# Editing a minibinder against a bacterial DUF493 protein

The target is a bacterial DUF493 domain-containing protein, and the binder is a helical miniprotein of 77 residues. All structures and outcomes here are computed predictions, and none rests on a laboratory measurement.

Target sequence: MNDQLSALEQVWADYPFPSPYIIKVIARAETESLSTRLLAAAAQVLGEIDVSQACIGQRRSSQGKYLSLTFELTVHSVAQIKALYQSLGRQPGVLMVM

Starting design: QSIIEEAIEYLLGPEQTKEVIRRFKDALDFIEEELKGKEFNKRELAIFLVYNFLQNNGFSIKKDSEEIRKLIEKLAQ

Predicted structure:
Amino acid sequence: MNDQLSALEQVWADYPFPSPYIIKVIARAETESLSTRLLAAAAQVLGEIDVSQACIGQRRSSQGKYLSLTFELTVHSVAQIKALYQSLGRQPGVLMVM
Amino acid sequence: QSIIEEAIEYLLGPEQTKEVIRRFKDALDFIEEELKGKEFNKRELAIFLVYNFLQNNGFSIKKDSEEIRKLIEKLAQ
């Protein structure tokens, strides 16, 4: 039975690397320099990234309090995916990364 | 009912879950909307992401078992 960390690794067991990975960051809308800080954090994990094309979408909540930023990033391993979730999640103003 | 709410209750228990849902209703509603556009059906991933959310918002997570701590530590590696 692999219903713990092994189940998470099995989610990506057949994932072809390197590959584009879509990740959404939910954050407070008033957060300054949010995209810049998220891209810098992503670059720390991934190394070189194309910052001009990484952010592929932005959406606001109905009352405008929150932003959803959608990034498409080239990942080379499960370890990078895990590191992205942690690094982006630690940025000021971020509520959740998914 | 949602995988996000289930993860909160798993980490905090039912009493604190009511407070988190009440306090963060607008944020959680938005998170649920954004989740619908993603294949996000793994319980362990939801627990990991909600753990980070709760820590970032100042909640003290009571550890119910060594397995939760090990899961989070392994995912952090």
């Amino acid at each position: 039975m692999n219903d713990q960390l092994s189940a998470l690794e099995q989610v990506w067991a057949d994932y072809p690397f390197p590959s584009p990975y879509i990740i959404k960051v939910i954050a407070r809308a008033e957060t300054e320099s949010l995209s810049t800080r998220l891209l810098a954090a992503a670059a720390q994990v991934l190394g070189e990234i194309d910052v001009s094309q990484a952010c592929i979408g932005q959406r606001r909540s109905s009352q405008g309090k929150y932003l959803s930023l959608t990034f498409e990033l080239t990942v080379h391993s499960v370890a990078q995916i895990k590191a992205l979730y942690q690094s982006l999640g630690r940025q000021p103003g971020v509520l959740m990364v998914m | 009912q949602s995988i996000i709410e289930e993860a909160i209750e798993y980490l905090l228990g039912p009493e604190q879950t009511k407070e988190v849902i009440r306090r963060f209703k607008d944020a959680l509603d938005f998170i649920e909307e954004e989740l619908k556009g993603k294949e996000f059906n793994k319980r362990e991933l939801a627990i990991f992401l909600v753990y980070n959310f709760l820590q970032n918002n100042g909640f003290s997570i009571k550890k119910d078992s060594e397995e939760i701590r090990k899961l989070i530590e392994k995912l952090a590696q």

The starting design lays its second helix across the target's strands. Binder Phe30 rests among target Ile26, Tyr66, Ser68 and their neighbours, while binder Glu34 forms salt bridges with target Lys24 and Arg59. The third helix runs along target Leu8, Val11, Tyr85 and the strand from Leu95 to Met98, and the fourth touches target Leu5 and Leu8. Each mutant is compared with the parent sequence, meaning the best design so far.

1. Glu34Arg with Leu75Phe is predicted to bind far worse, and the starting design remains the parent sequence. Binder Glu34 pairs with target Lys24 and Arg59 and hydrogen-bonds to Ser68, while binder Leu75 lies against target Leu5 and Leu8. The mutant has no reliable docked position. Arginine beside two positive side chains plausibly turns attraction into repulsion, although the bulkier residue 75 may contribute.

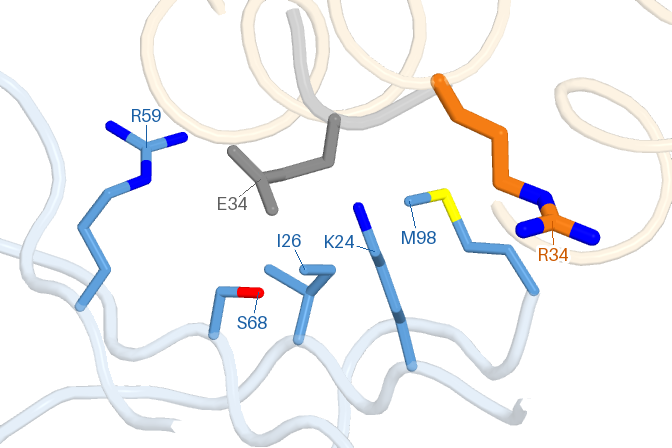
Glu34Arg near target Lys24, Arg59 and Ser68, with the old side chain in gray, the new one in orange and target residues in blue. Each close-up shows one of several predicted models, with close polar atoms joined by dashes; some don't hold up in repeat predictions, and the text doesn't count them.

2. Glu34Arg with Glu67Lys is expected to hurt binding greatly, and neither edit is kept. Again the binder cannot be placed with confidence. Its Glu67, in the fourth helix, has no stable contact to lose, so suspicion falls on the charge reversal shared with the previous mutant.

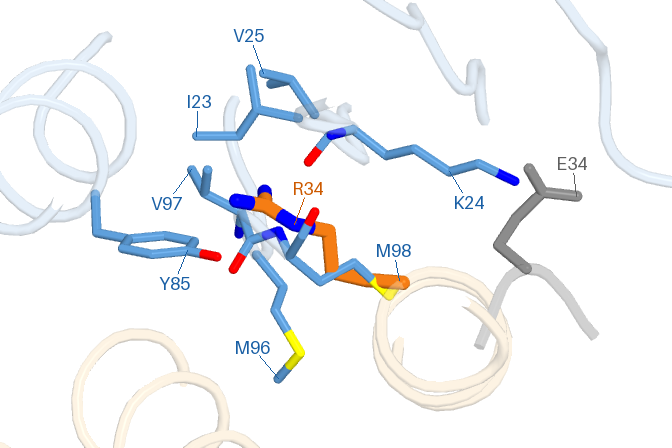
Glu34Arg, with the mutant overlaid on the earlier pose, shown with target Lys24, Tyr85 and Met98.

3. With Leu49Met and Asn52Met, the modelled interface improves, and this mutant becomes the parent sequence. In the third helix, binder Leu49 touches target Tyr85 and Met98, whereas Met49 lies along Met96, Val97 and Met98. A flexible nonpolar chain may follow this strand better than a branched one. Residue 52 makes no lasting contact before or after, but its share of the gain cannot be separated.

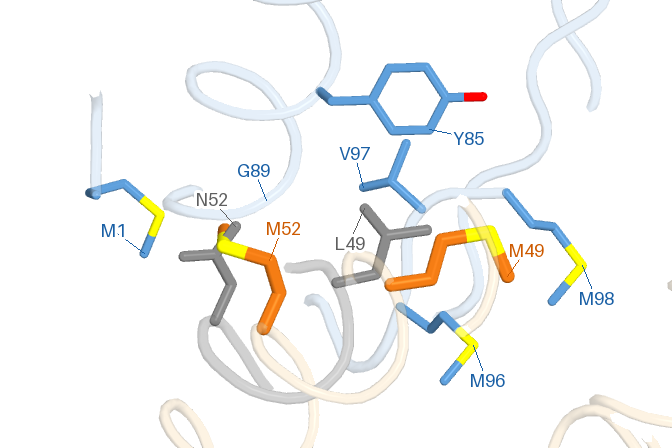
Leu49Met and Asn52Met near target Tyr85, Met96, Val97 and Met98.

4. Gly37Glu with Phe48Thr is predicted to impair binding severely and is set aside. In the parent sequence, Phe48 covers target Leu5, Leu8 and Tyr85. Thr48 only grazes target Gln4, although binder Met52 now reaches Tyr85. Loop residue 37 brushes target Lys24 as glycine and also Arg59 as glutamate. Lost packing or a loop deprived of its flexible glycine could be responsible, and this pair cannot distinguish them.

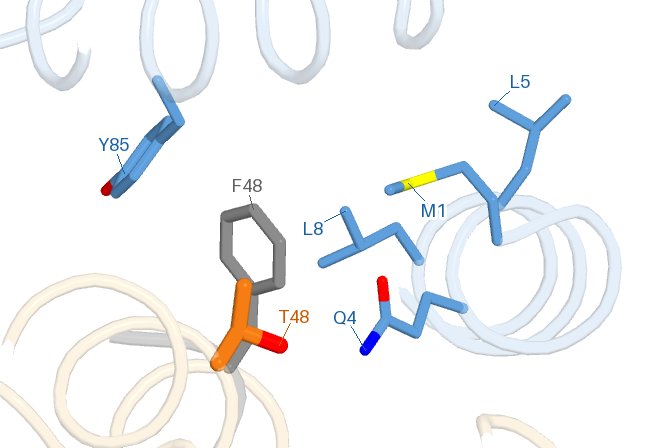
Phe48Thr near target Gln4, Leu5, Leu8 and Tyr85.

5. Phe30Met and Glu33Gly together make the modelled interface deteriorate sharply, so the parent sequence stands. Binder Met30 retains the phenylalanine's partners and adds target Arg59, but Gly33 gives up a light touch on that arginine. Binder Asp26 gains hydrogen bonds to target Ser61 and Ser62, while binder Glu34 stops packing against target Ile26 and Arg59, and binder Glu44 leaves target Val11. Glycine may loosen the second helix, though methionine is not cleared of blame.

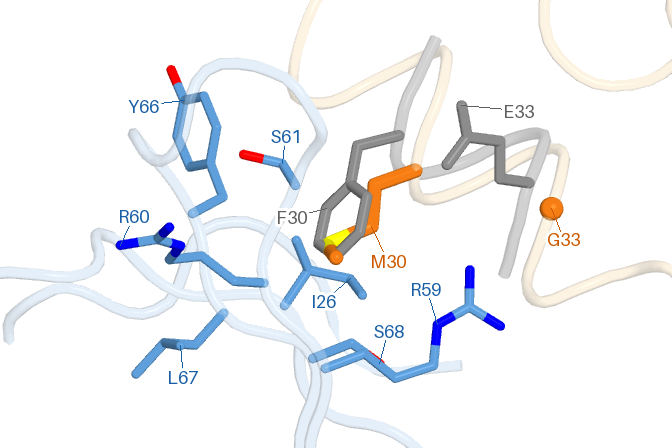
Phe30Met and Glu33Gly near target Ile26, Arg59, Tyr66 and Ser68.

6. The combination Ile4Ala, Asp26Asn, Phe30Met and Lys38Arg is predicted to bind much worse and is dropped. No dependable complex emerges. In the parent sequence, Ile4 skims target Met96, Asp26 skims Lys65 and Tyr66, and Phe30 fills the site beside Ile26. Binder Lys38 hydrogen-bonds to the backbone of target Ile22 and Met98. With so much altered, no single cause can be identified.

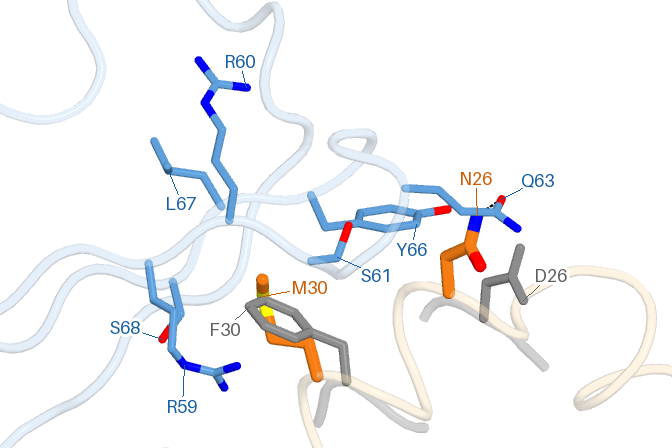
Phe30Met and Asp26Asn near target Arg59, Ser61, Gln63 and Tyr66.

7. Phe24Leu alone is expected to hurt binding badly, and phenylalanine stays. Neither side chain at this position in the second helix holds a contact with the target, and the visible loss is between binder Leu35 and target Met98. The contacts scarcely explain so large an effect. The ring may support the binder's own fold.

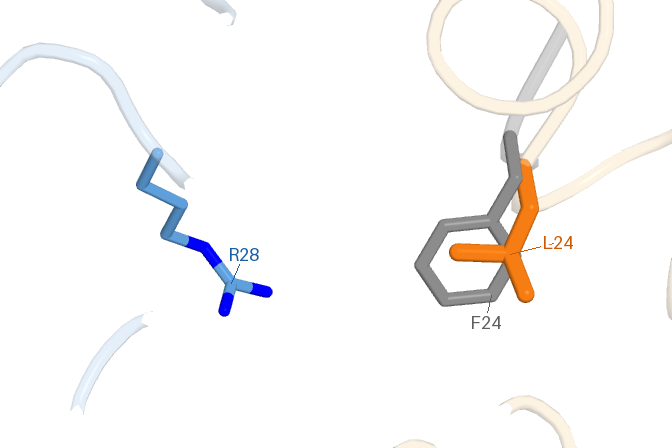
Phe24Leu shown with target Arg28.

8. Glu34Asp with Lys38Arg is predicted to bind worse, and the parent sequence is unchanged. Binder Asp34 preserves the salt bridges to target Lys24 and Arg59 and the hydrogen bond to Ser68, but loses glutamate's packing and a backbone hydrogen bond with Lys24. Binder Arg38 gives up the bonds to the target backbone and brings its positive charge close to Lys24. Either the shorter acid or this repulsion could account for the decline.

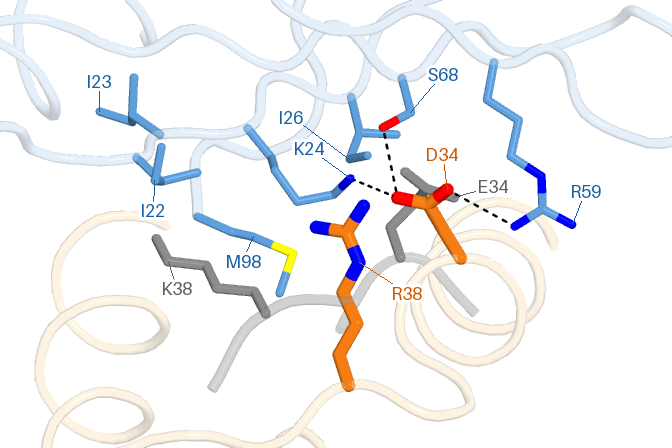
Glu34Asp and Lys38Arg near target Ile22, Lys24, Arg59 and Ser68.

9. Phe30Ser with Glu44Met is predicted to impair binding greatly and is not retained. The mutant finds no convincing placement. Binder Glu44 rests on target Val11, a nonpolar surface that methionine should tolerate. The likelier problem is binder Ser30, which is too small and polar to cover target Ile26 and Tyr66 as phenylalanine does.

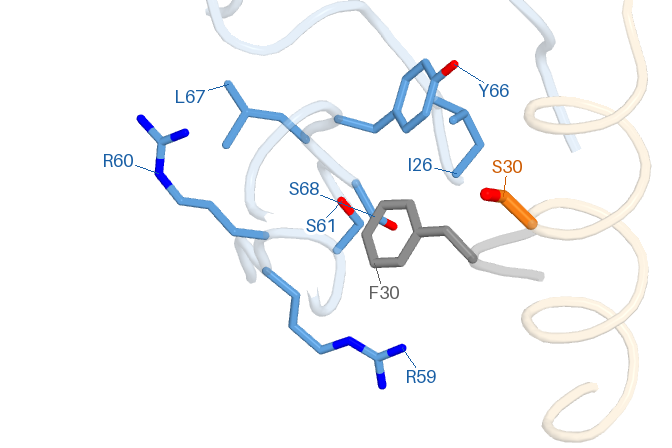
Phe30Ser near target Ile26, Tyr66, Leu67 and Ser68.

10. Ile4Leu, Phe24Ala, Leu45Ser and Tyr51Glu are together expected to hurt binding severely, and all are discarded. The binder's position becomes uncertain. In the parent sequence, Ile4 lightly touches target Met96, Leu45 meets Tyr85, and Tyr51 packs against and hydrogen-bonds to Gln4. Removing the binder's Phe24 ring, already costly by itself, may be sufficient, and polar Ser45 could add to the damage.

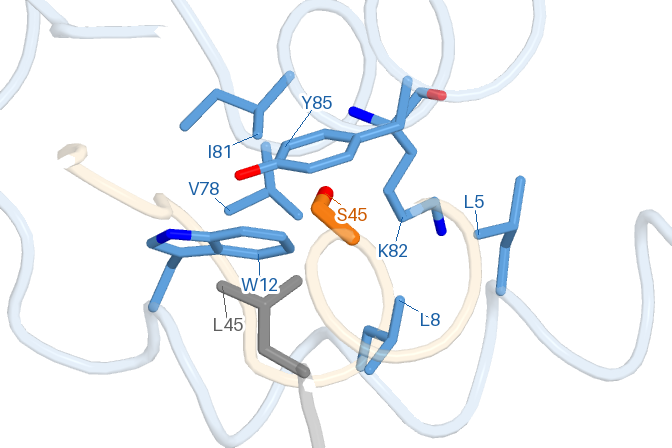
Leu45Ser, with the mutant overlaid on the earlier pose, near target Leu8, Trp12 and Tyr85.

11. With Glu34Gln, Lys38Leu, Lys42Glu and Ile72Gly, the modelled interface deteriorates, leaving the parent sequence in place. Binder Gln34 still bonds to target Ser68 but, being neutral, forms no salt bridges. Binder Leu38 rests on target Lys24 and Met98 without lysine's hydrogen bonds. Binder residue 42 stays on target Val11 while Glu44 leaves it, and Gly72 loses isoleucine's contact with target Ala7 and Leu8. The result is consistent with a preference for charge at 34, without isolating it.

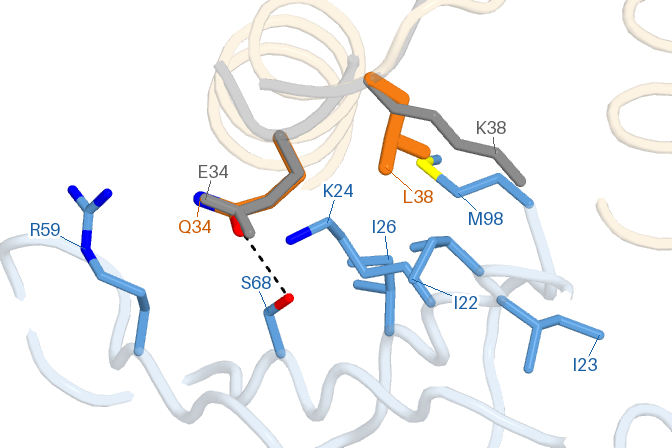
Glu34Gln and Lys38Leu near target Lys24, Arg59, Ser68 and Met98.

12. Ile21Tyr, Phe30Leu, Phe48Thr and Phe53Met are jointly predicted to improve binding, and all four enter the parent sequence. Binder Leu30 occupies nearly the same site as phenylalanine, trading target Arg60 for Arg59. Binder Met53 keeps target Leu95 and Met96, Thr48 meets Gln4 and Leu8, and residue 21 remains out of contact. Binder Phe24 now reaches target Leu95, and binder Asp26 bonds to target Ser61 and the Gln63 backbone, although Glu34 and Met49 shed some contacts. Slimmer side chains may let the helices settle differently. No edit can claim the gain alone, but Thr48 is evidently tolerated in this setting, unlike in mutant 4.

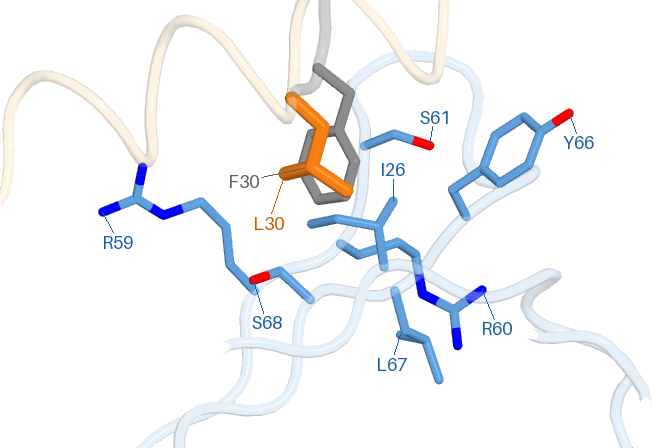
Phe30Leu near target Ile26, Arg59, Tyr66 and Ser68.

13. Leu30Tyr, Lys42Ile, Ala46Gln and Tyr51Gln yield a mutant predicted to bind far worse, which is rejected. It has no trustworthy docked arrangement. Binder residues 42 and 46 make no firm target contact in the parent sequence, whereas Leu30 sits by target Ile26 and Tyr51 rests on Gln4. A tyrosine hydroxyl might fit poorly at 30, but the other edits could matter as much.

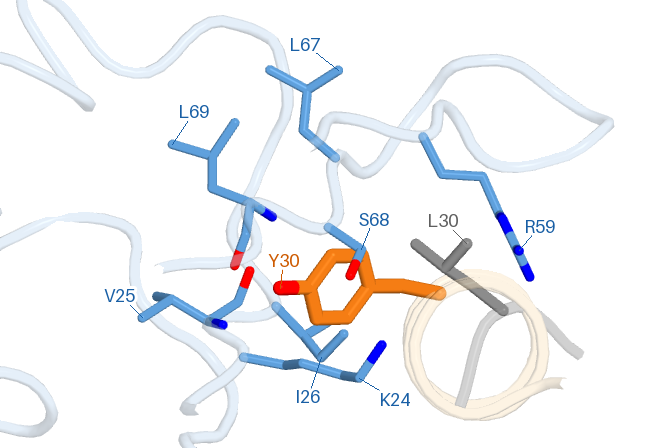
Leu30Tyr, with the mutant overlaid on the earlier pose, near target Ile26, Arg59 and Ser68.

14. Leu45Val is expected to help binding and is carried into the parent sequence. Binder Leu45 makes only glancing contact with target Leu8, Trp12, Tyr21 and Tyr85, whereas Val45 packs against Leu8, Tyr85 and Met98. Because this is the only edit, the gain belongs to it. A compact side chain that remains hydrophobic probably seats the third helix more snugly.

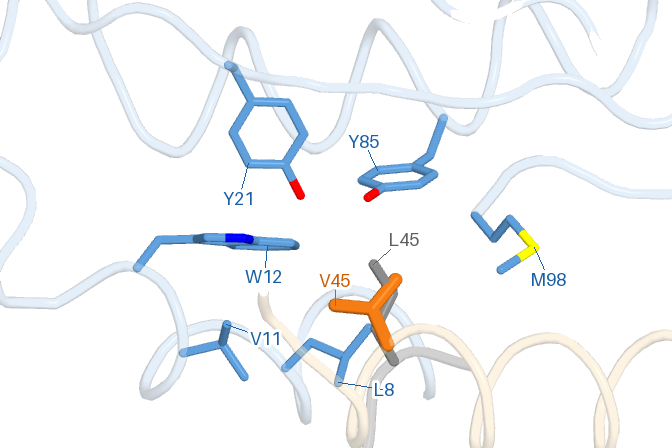
Leu45Val near target Leu8, Trp12, Tyr85 and Met98.

15. Leu30Gly with Asn41Arg makes the modelled interface deteriorate greatly, and neither edit survives. The binder adopts a different pose, in which Gly30 merely brushes target Lys24 and Arg59. Binder residue 41, previously out of contact, now packs on target Tyr15 and hydrogen-bonds to Ser19 and the backbone of Pro16 and Pro18. These new bonds apparently cannot compensate for vacating the site that Leu30 fills.

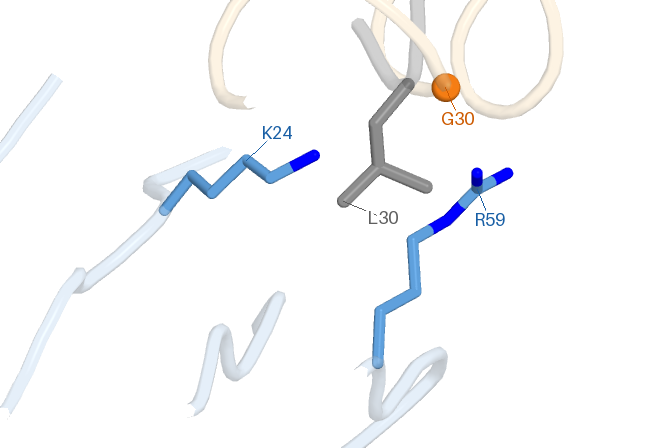
Leu30Gly, with the old binder overlaid on the new pose, near target Lys24 and Arg59.

16. Glu39Asn with Glu44Val is predicted to bind better, and both edits are adopted. In the binder's loop, Asn39 relinquishes glutamate's contact with target Ile22 and its salt bridge to Lys24, and binder Lys38 now lies near that like charge. Binder Val44 keeps the contact with target Val11, which binder Asn41 also reaches, and binder Asp26 gains packing on target Lys65. A nonpolar partner for Val11 may outweigh the lost salt bridge, though the edits are not tested separately.

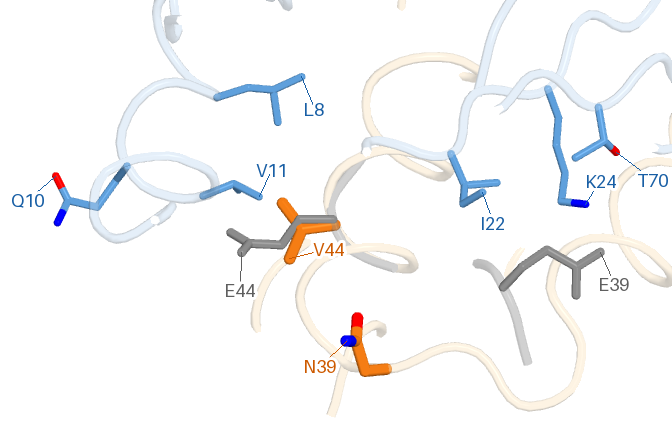
Glu44Val and Glu39Asn near target Val11, Ile22 and Lys24.

Mutant 16 is the best design overall, with a confidently modelled interface and much better predicted binding than the start. It carries Ile21Tyr, Phe30Leu, Glu39Asn, Glu44Val, Leu45Val, Phe48Thr, Leu49Met, Asn52Met and Phe53Met.

Final design: QSIIEEAIEYLLGPEQTKEVYRRFKDALDLIEEELKGKNFNKRVVAITMVYMMLQNNGFSIKKDSEEIRKLIEKLAQ

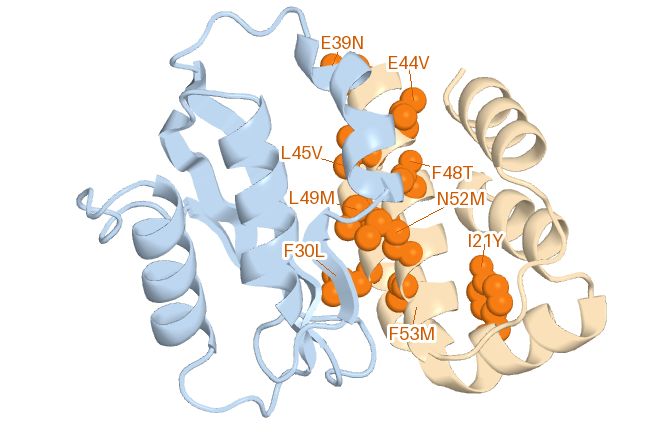
The final complex, with the target in pale blue, the binder in pale orange and side chains that differ from the start as orange spheres.

Against the target's strands, the predictions favor a substantial nonpolar side chain at binder position 30, leucine in the best design, beside target Ile26 and Tyr66. They favor glutamate at 34, with the charge and reach to engage target Lys24, Arg59 and Ser68. Binder Glu33 also pairs with Arg59, and binder Asp26 hydrogen-bonds to the target loop from Ser61 to Lys65.

Along the third helix, the predictions favor compact hydrophobic residues at 44 and 45, facing target Val11, Leu8 and Tyr85. Flexible methionines at 49 and 53 suit the target strand around Met96, and binder Tyr51 supplies a hydrogen bond to target Gln4. The models argue against shrinking binder Phe24, reversing or removing the charge at 34, and placing glycine or serine at 30. Only the preferences for Phe24 and Val45 come from single edits, so the others are inferences from combined edits and modelled contacts.